# A nanobody on the Tudor domain-containing protein of Alternaria

The surface this nanobody covers has two parts: a β-hairpin with an acidic turn, and a neighbouring patch where aromatic and acidic side chains mix. It belongs to the hypervirulence associated TUDOR domain-containing protein of the Alternaria alternata complex.

Target sequence: MSSQATIPEGERKKANVARDANAAERVAGFKVGDKVKMKVIESLEDGSTRTSFRTFTISTAHDNGLRWVYQLSNSEGSLHEDGARFPETELKAA

Starting nanobody: QVKLQQSGGGLVQPGGSLRLSCAASESVRNILIMGWYRQAPGNQRELVATITGYGRINYADSVKGRFTISRDNAKNTVYLQMNNLEPGDTAVYYCNLVIRENPDSPIQYWGQGTQVTVSS

Structure prediction before any mutation:
């Protein structure tokens, strides 16, 4: 679950620091208010696990320099996982 | 294959404290959940405490306020600090590690268990 800063595209961008700012025009796949689905894995009382698909609402969208990441709210308005940020690869449009 | 080595436990008087430790044999990536369960003779295994990879903690009602789960990522270790122990806490305690093997399938590892006995 690490959001490690790496060079998102070919390493040659180190030589052109000013041009890395132009590469930051990545397009977010979701916007605030969108409904998304994500797999949630939970531990149950007896020690087994349960996988379910749950619907969330995008609460925030943030470009972390590598990819867009999102905070998700549940149907009660609370942030999932206390406001953890999830990459687009874990989300599907609902 | 990851192995979980548990330590701590033993016999303690009511009101006493113990600290359980559970160390993974190697560094583990994609941890979803780490936790502690317990099982007393004649009872079903029950959840005691969990901590997610994002740091969200959950406790069973019977231990809330007395037990504290924590982890040390550098040592690949999860801890259970148990304070103000009661005879009803007597059980074999198991640590549990849930990892994401792939996007669709979690894998679980269990420690071998350690006995905690609370008796005069």
């Amino acid at each position: 679950m690490s959001s490690q800063a790496t060079i998102p595209e070919g390493e040659r961008k180190k030589a052109n620091v000013a041009r890395d700012a132009n590469a930051a025009e990545r397009v977010a796949g979701f916007k605030v208010g969108d409904k998304v689905k994500m797999k949630v894995i939970e531990s149950l009382e007896d020690g087994s696990t349960r996988t379910s698909f749950r619907t969330f609402t995008i609460s925030t969208a943030h470009d972390n320099g590598l990819r867009w990441v999102y905070q998700l709210s549940n149907s009660e308005g609370s942030l999932h996982e206390d406001g953890a940020r999830f990459p687009e690869t874990e989300l599907k449009a609902a | 294959q990851v192995k979980l080595q548990q330590s701590g436990g033993g016999l303690v008087q009511p009101g006493g404290s113990l600290r359980l430790s559970c160390a993974a044999s190697e560094s583990v990536r994609n941890i979803l959940i780490m936790g502690w369960y317990r099982q007393a003779p004649g009872n079903q295994r029950e959840l005691v405490a969990t901590i997610t990879g994002y740091g969200r903690i959950n406790y069973a009602d019977s231990v809330k306020g007395r037990f504290t789960i924590s982890r040390d990522n550098a040592k690949n270790t999860v801890y259970l600090q148990m304070n103000n122990l009661e005879p009803g806490d007597t059980a074999v305690y198991y640590c549990n590690l849930v990892i994401r093997e792939n996007p669709d399938s979690p894998i679980q590892y269990w420690g071998q268990g350690t006995q905690v006995t609370v008796s005069s």

Numbering is sequential along each chain, with no antibody scheme. Every structure and binding outcome here is computed, and none is measured.

At the start, binder L32 and P106 both rest on target I41, while binder Y37, L47 and W110 hold the hairpin's turn. CDR2 lies over the patch around target E81, and CDR3 makes salt bridges to target K39 and E90. Each variant is compared with the parent sequence, meaning the best design up to that point.

## The hairpin face and its flanks

N58D with V98I is predicted to bind much worse. In the parent, binder N58 has no steady contact and V98 sits against target T49; the variant finds no reliable placement. An added negative charge near an acidic surface could be responsible, as could an extra carbon against the hairpin.

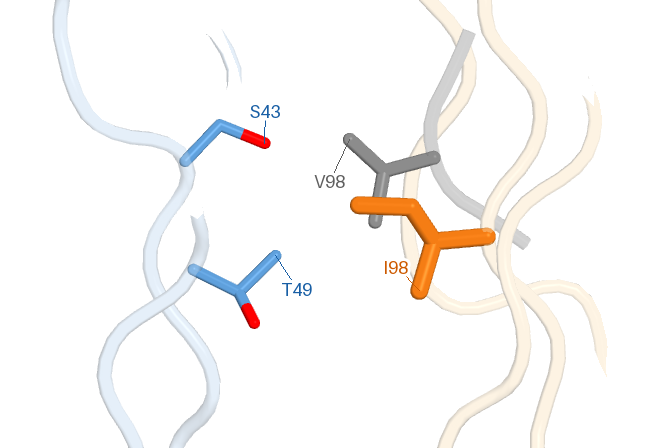
V98I beside target S43 and T49, with the old side chain gray, the new one orange and target residues blue. Only one of the repeated predictions is pictured each time, with dashes for its possible hydrogen bonds; only those that persist from model to model count as bonds in the text.

L32Y alone is predicted to bind worse. Leucine gives target I41 an aliphatic partner, and with tyrosine the complex is no longer modelled with confidence. The larger ring may be hard to accommodate in this sequence.

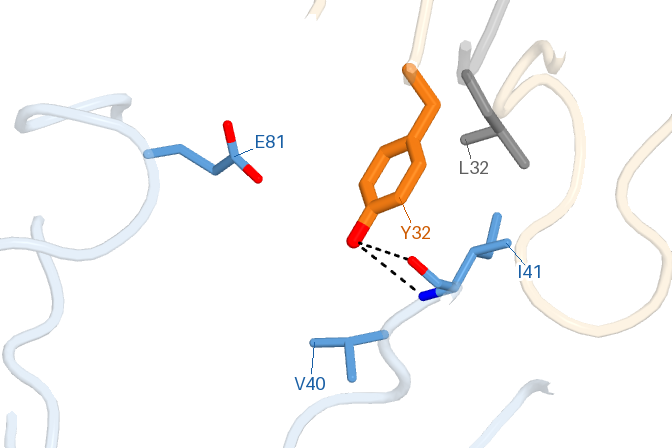
L32Y with target V40, I41 and E81.

Combining N96L and V98I is predicted to be very harmful. Binder N96 only grazes target S43, beside V98 on target T49, and the variant has no dependable binding mode. V98I has now appeared in two heavy losses, though never alone.

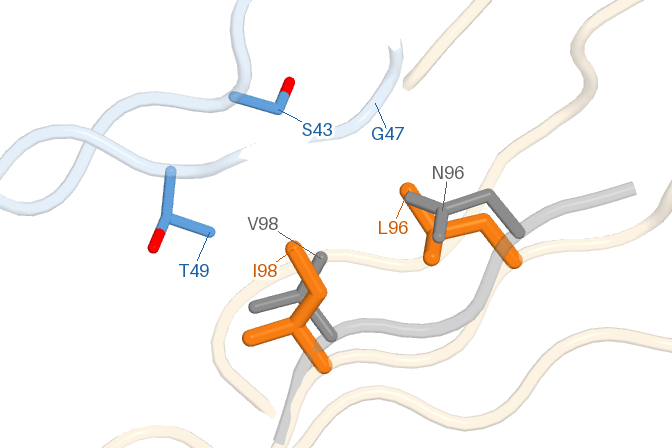
N96L and V98I near target S43, G47 and T49.

R100T is predicted to bind far worse. Binder R100 forms a salt bridge with target E90, and without it the docking becomes uncertain. Threonine has neither the reach nor the charge of arginine, so the ion pair probably helps anchor CDR3.

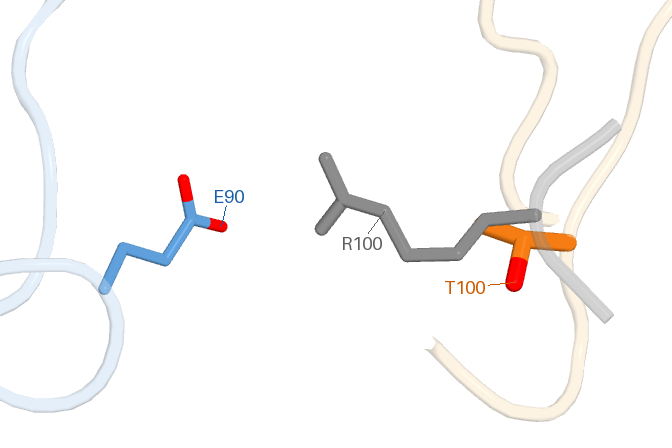
R100T and target E90.

The pair I33H and P106V is also predicted to be very harmful. Binder I33 lies along target E42 and S43, and P106 covers target I41. Both hairpin contacts are altered at once, so the loss of a trustworthy pose cannot be assigned to either.

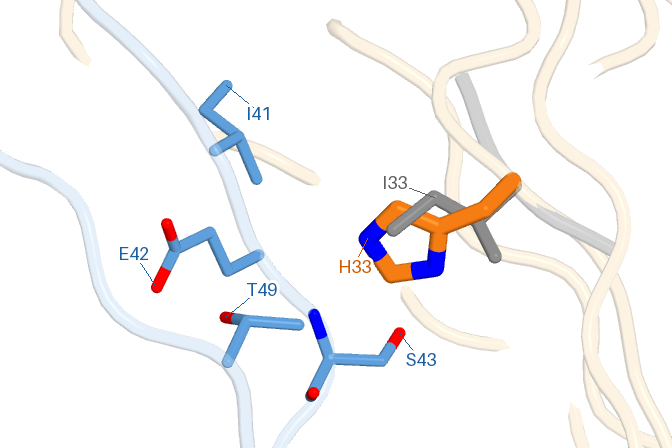
I33H among target I41, E42, S43 and T49.

## CDR2 and the acidic patch

R56Y together with P103T is predicted to bind better. Binder position 56 gives up its salt bridge to target E81, and the tyrosine lies across both E81 and D82. Binder P103 only brushes target K39, whereas T103 makes a backbone hydrogen bond to it. Nearby, binder I33 picks up target I41, and binder Y54 trades target A84 for P87.

Broader packing and the new bond may outweigh an exposed ion pair, though their shares are unknown. Both changes enter the parent sequence.

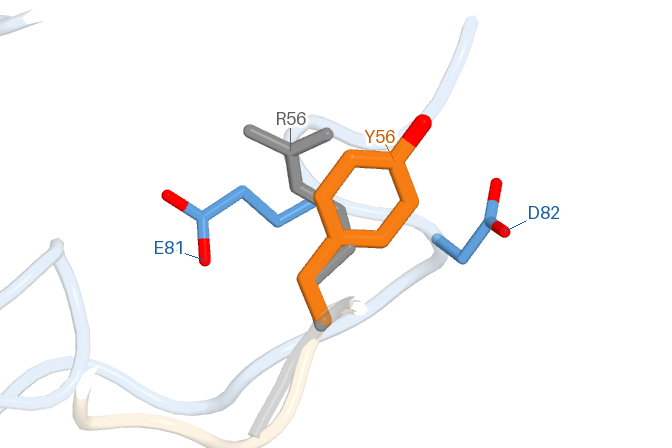
R56Y against target E81 and D82.

With L32E and Y56F, the nanobody is predicted to bind much worse. No convincing complex emerges. Glutamate would put a charge against hydrophobic target I41, which looks the harsher change, but phenylalanine also removes a hydroxyl next to target E81 and D82.

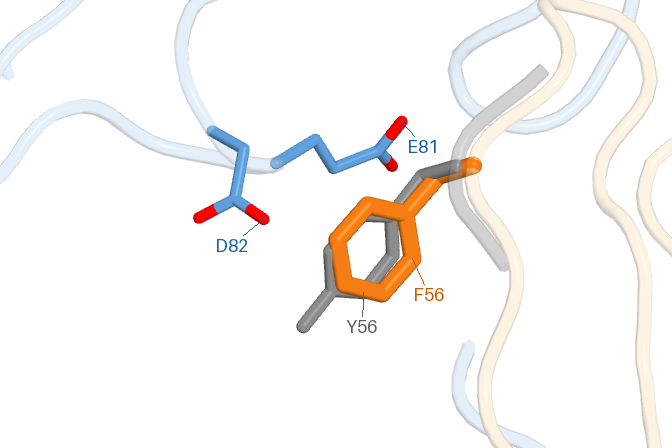
Y56F beside target E81 and D82.

L32Y paired with T52H is predicted to be helpful. Binder Y32 keeps the contact with target I41 and adds a hydrogen bond to its backbone. Binder H52, like the threonine before it, touches and hydrogen-bonds to target E81, while binder I33 lets go of target I41 and S43.

Since L32Y alone is unfavorable in the starting sequence, its effect seems to depend on H52 or the changes adopted earlier. Both new residues are carried forward.

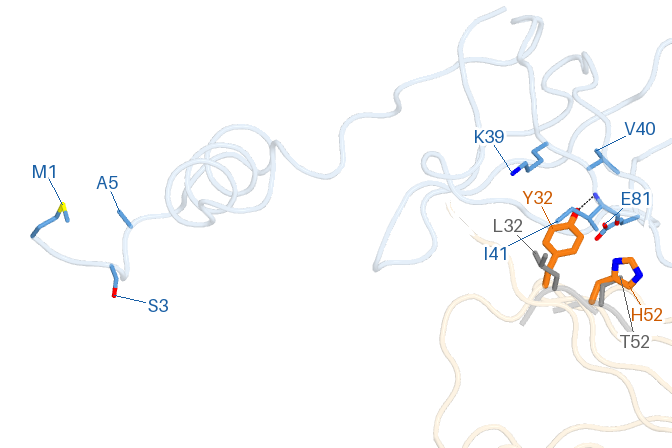
L32Y and T52H with nearby target residues, including K39, V40, I41 and E81.

T50H with Y56G is predicted to bind far worse. Glycine strips away the ring covering target E81 and D82, and histidine adds bulk where binder T50 just reaches target S43. Either could explain why the nanobody no longer docks reliably.

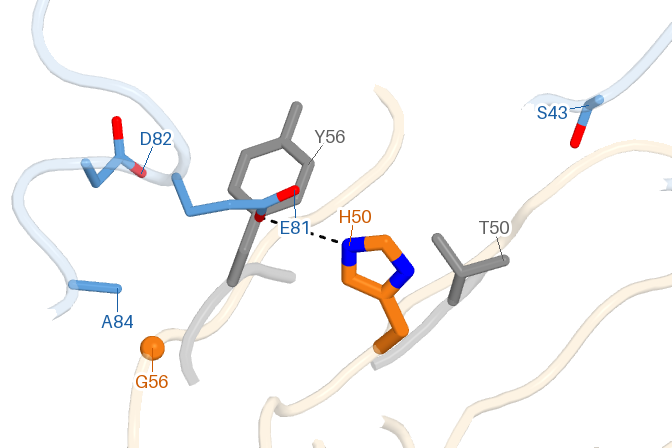
T50H and Y56G near target S43, E81, D82 and A84.

Y56R and P106M together are predicted to be very harmful. The placement is again uncertain. Arginine at binder position 56 is compatible with the starting complex, so suspicion leans toward the flexible methionine replacing proline over target I41, although the two are not separated.

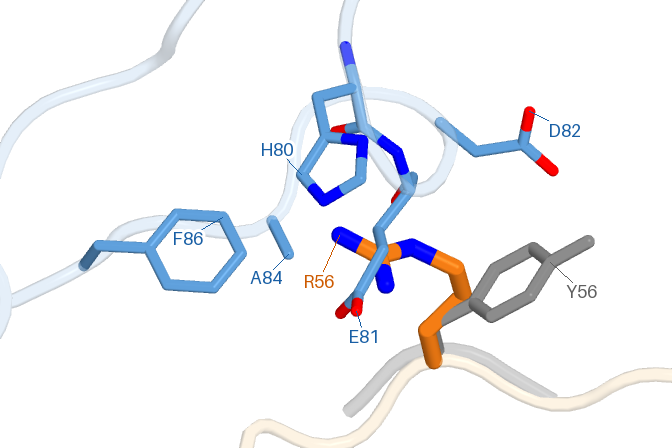
Y56R near target H80, E81, D82 and F86.

## The rings on target I41 and F86

P106A on its own is predicted to bind much worse, which isolates the value of this proline. Its ring lies on target I41 and also restricts the CDR3 backbone. Alanine offers less surface and more freedom, and either may be why no well-defined complex remains.

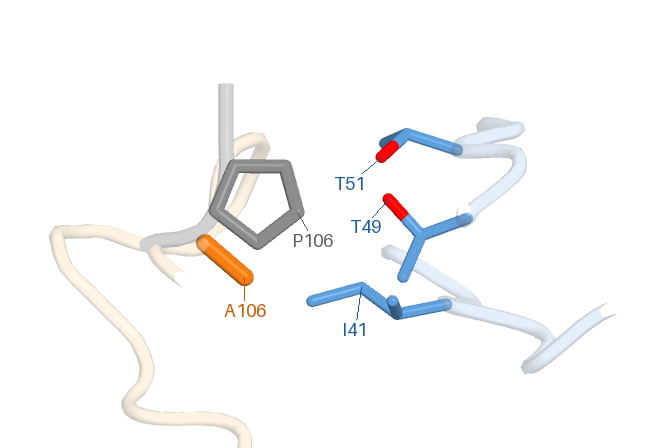
P106A with target I41, T49 and T51.

For Y54M with P106N, the predicted binding is far worse. In the parent sequence, binder Y54 rests on target F86, P87 and E90 and hydrogen-bonds to E90. Methionine has neither ring nor hydroxyl, but putting a polar asparagine in place of the proline on target I41 could by itself account for the unresolved pose.

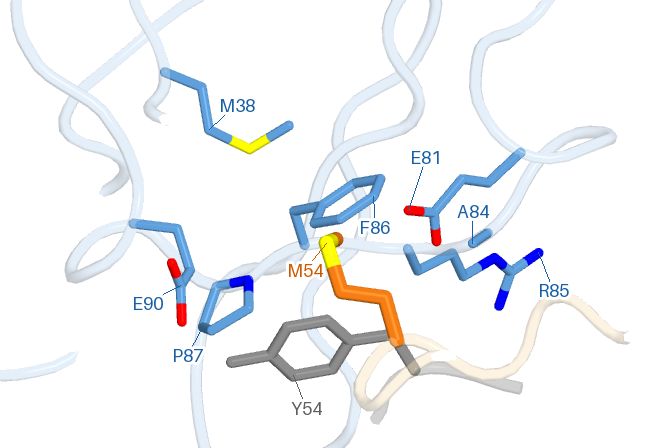
Y54M near target A84, F86, P87 and E90.

Y54F with P106V is likewise predicted to be very harmful. Phenylalanine keeps the ring but cannot hydrogen-bond to target E90, and valine is hydrophobic without proline's backbone constraint. The docking is unreliable, and with P106 changed again, we cannot say how much the tyrosine hydroxyl matters.

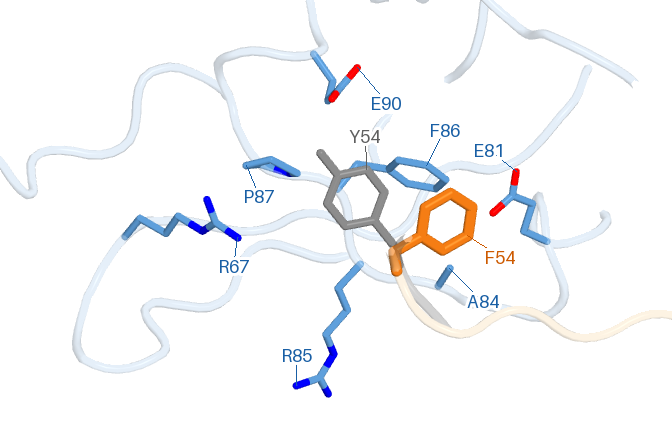
Y54F near target E81, F86, P87 and E90.

## The loops around the contact surface

Y32L with E101D is predicted to bind better. The restored leucine still touches target I41, though the tyrosine's hydrogen bond is gone. Binder I33 regains target I41, and binder H52 stops packing against target E81 while keeping its hydrogen bond. Neither residue at binder position 101 makes a steady contact, so the contacts do little to explain the gain. This becomes the parent sequence.

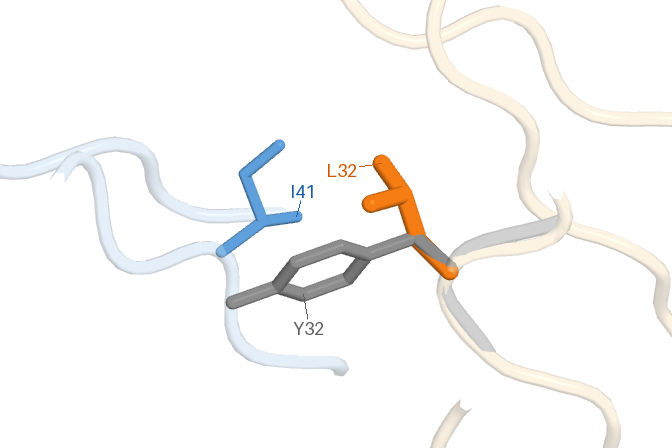
Y32L against target I41.

T50N and Y56E are predicted to make binding much worse. Binder N50 stays at the fringe of target S43, but binder E56 leaves the acidic patch for a salt bridge with target R54, and the nanobody shifts. Binder H52 moves from target E81 to the backbone of S43, binder Y54 leaves target F86 for V40 and E42, and binder L47 loses a backbone hydrogen bond to target E45.

Repulsion from target E81 and D82 is a plausible cause. The new salt bridge apparently does not repay the disruption.

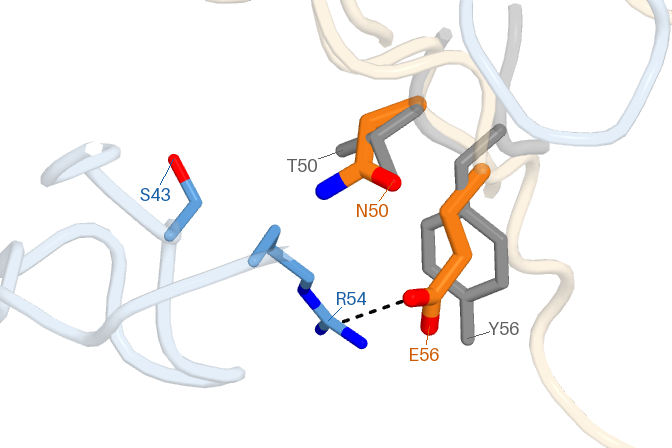
T50N and Y56E with target S43 and R54.

H52Y plus V98S is predicted to bind far worse. Tyrosine is larger than the histidine bonded to target E81, and serine removes hydrophobic surface from the contact with target T49. With no credible pose to inspect, both remain possible causes.

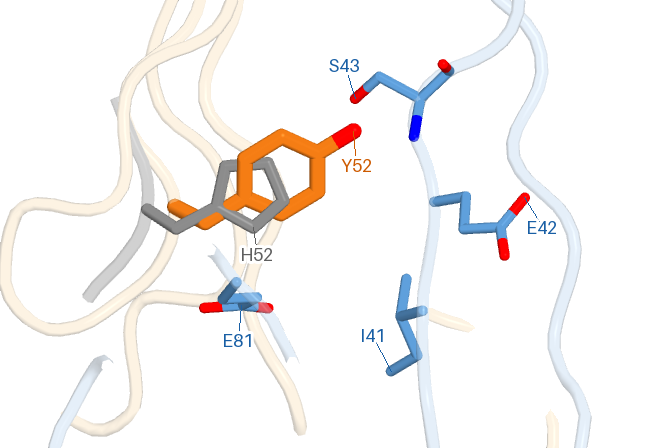
H52Y among target I41, E42, S43 and E81.

The single reversion D101E is predicted to be very harmful. Binder D101 has no steady target contact, yet one more methylene at the same charge leaves the complex poorly defined. The shorter aspartate may help set the shape of CDR3, between the salt-bridging R100 and D104. This also suggests that E101D is important to the earlier gain with Y32L.

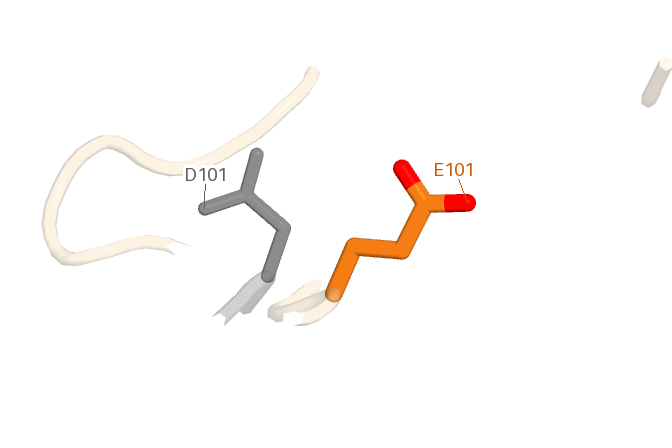
D101E, with no target residue close enough to be drawn.

L32F with V98I is predicted to bind worse. The complex holds together, with binder F32 on target I41 and binder I98 on target T49, just like the residues they replace. The added bulk gains no new partner and may simply fit less well.

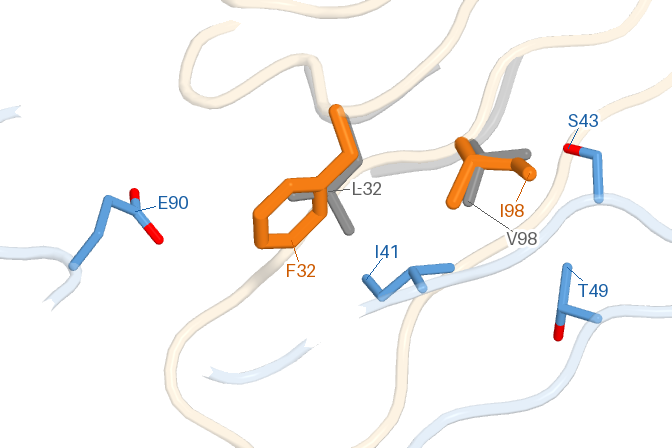
L32F and V98I with target I41, S43, T49 and E90.

G53V is predicted to be helpful and is kept. Neither glycine nor valine at this binder position steadily touches the target, and the only contact that changes is the loss of binder I33 on target I41. The contacts offer no explanation, although valine might stiffen CDR2 just ahead of Y54.

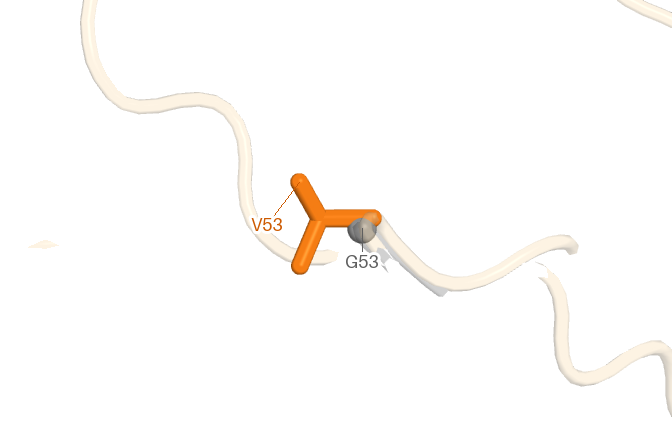
G53V, with no target residue near enough to be shown.

## The whole interface

The best design carries T52H, G53V, R56Y, E101D and P103T, with leucine back at position 32. It is predicted to bind far better than the starting nanobody, and its interface is modelled with confidence.

Final nanobody: QVKLQQSGGGLVQPGGSLRLSCAASESVRNILIMGWYRQAPGNQRELVATIHVYGYINYADSVKGRFTISRDNAKNTVYLQMNNLEPGDTAVYYCNLVIRDNTDSPIQYWGQGTQVTVSS

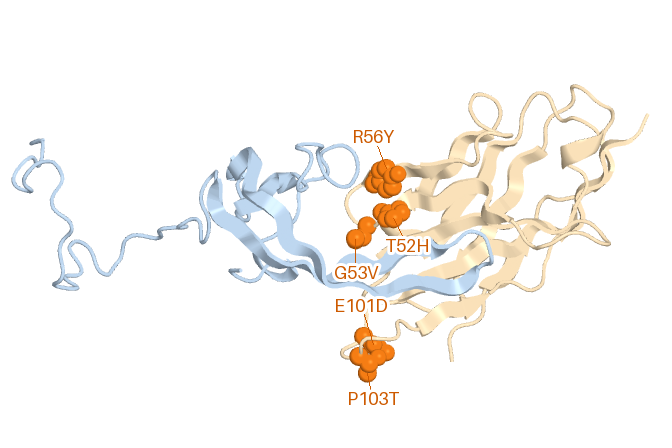
The final complex, with the target pale blue, the binder pale orange and side chains that differ from the start as orange spheres.

On the hairpin, the predictions favor compact hydrophobic side chains: binder L32 on target I41, V98 on target T49, and P106 across both. Tyrosine can serve at position 32, but only in some sequence contexts. Binder Y37, L47, Q108 and W110 hold the turn at target L44, E45 and G47, largely through packing and backbone hydrogen bonds, though none is varied here.

On the neighbouring patch they favor tyrosines, with binder Y54 on target F86, P87 and E90, and binder Y56 over target E81 and D82. CDR3 supplies complementary charges, R100 for target E90 and D104 for target K39, with T103 adding a backbone hydrogen bond to K39. Binder V53 and D101 are preferred despite making no steady contact, perhaps because they shape their loops.

The clearest things to avoid are losing P106 or R100, and lengthening D101 to glutamate in the later sequence. On the weaker evidence of paired changes, the predictions also disfavor replacing V98 or Y54, and placing an acidic side chain against target I41 or beside target E81 and D82.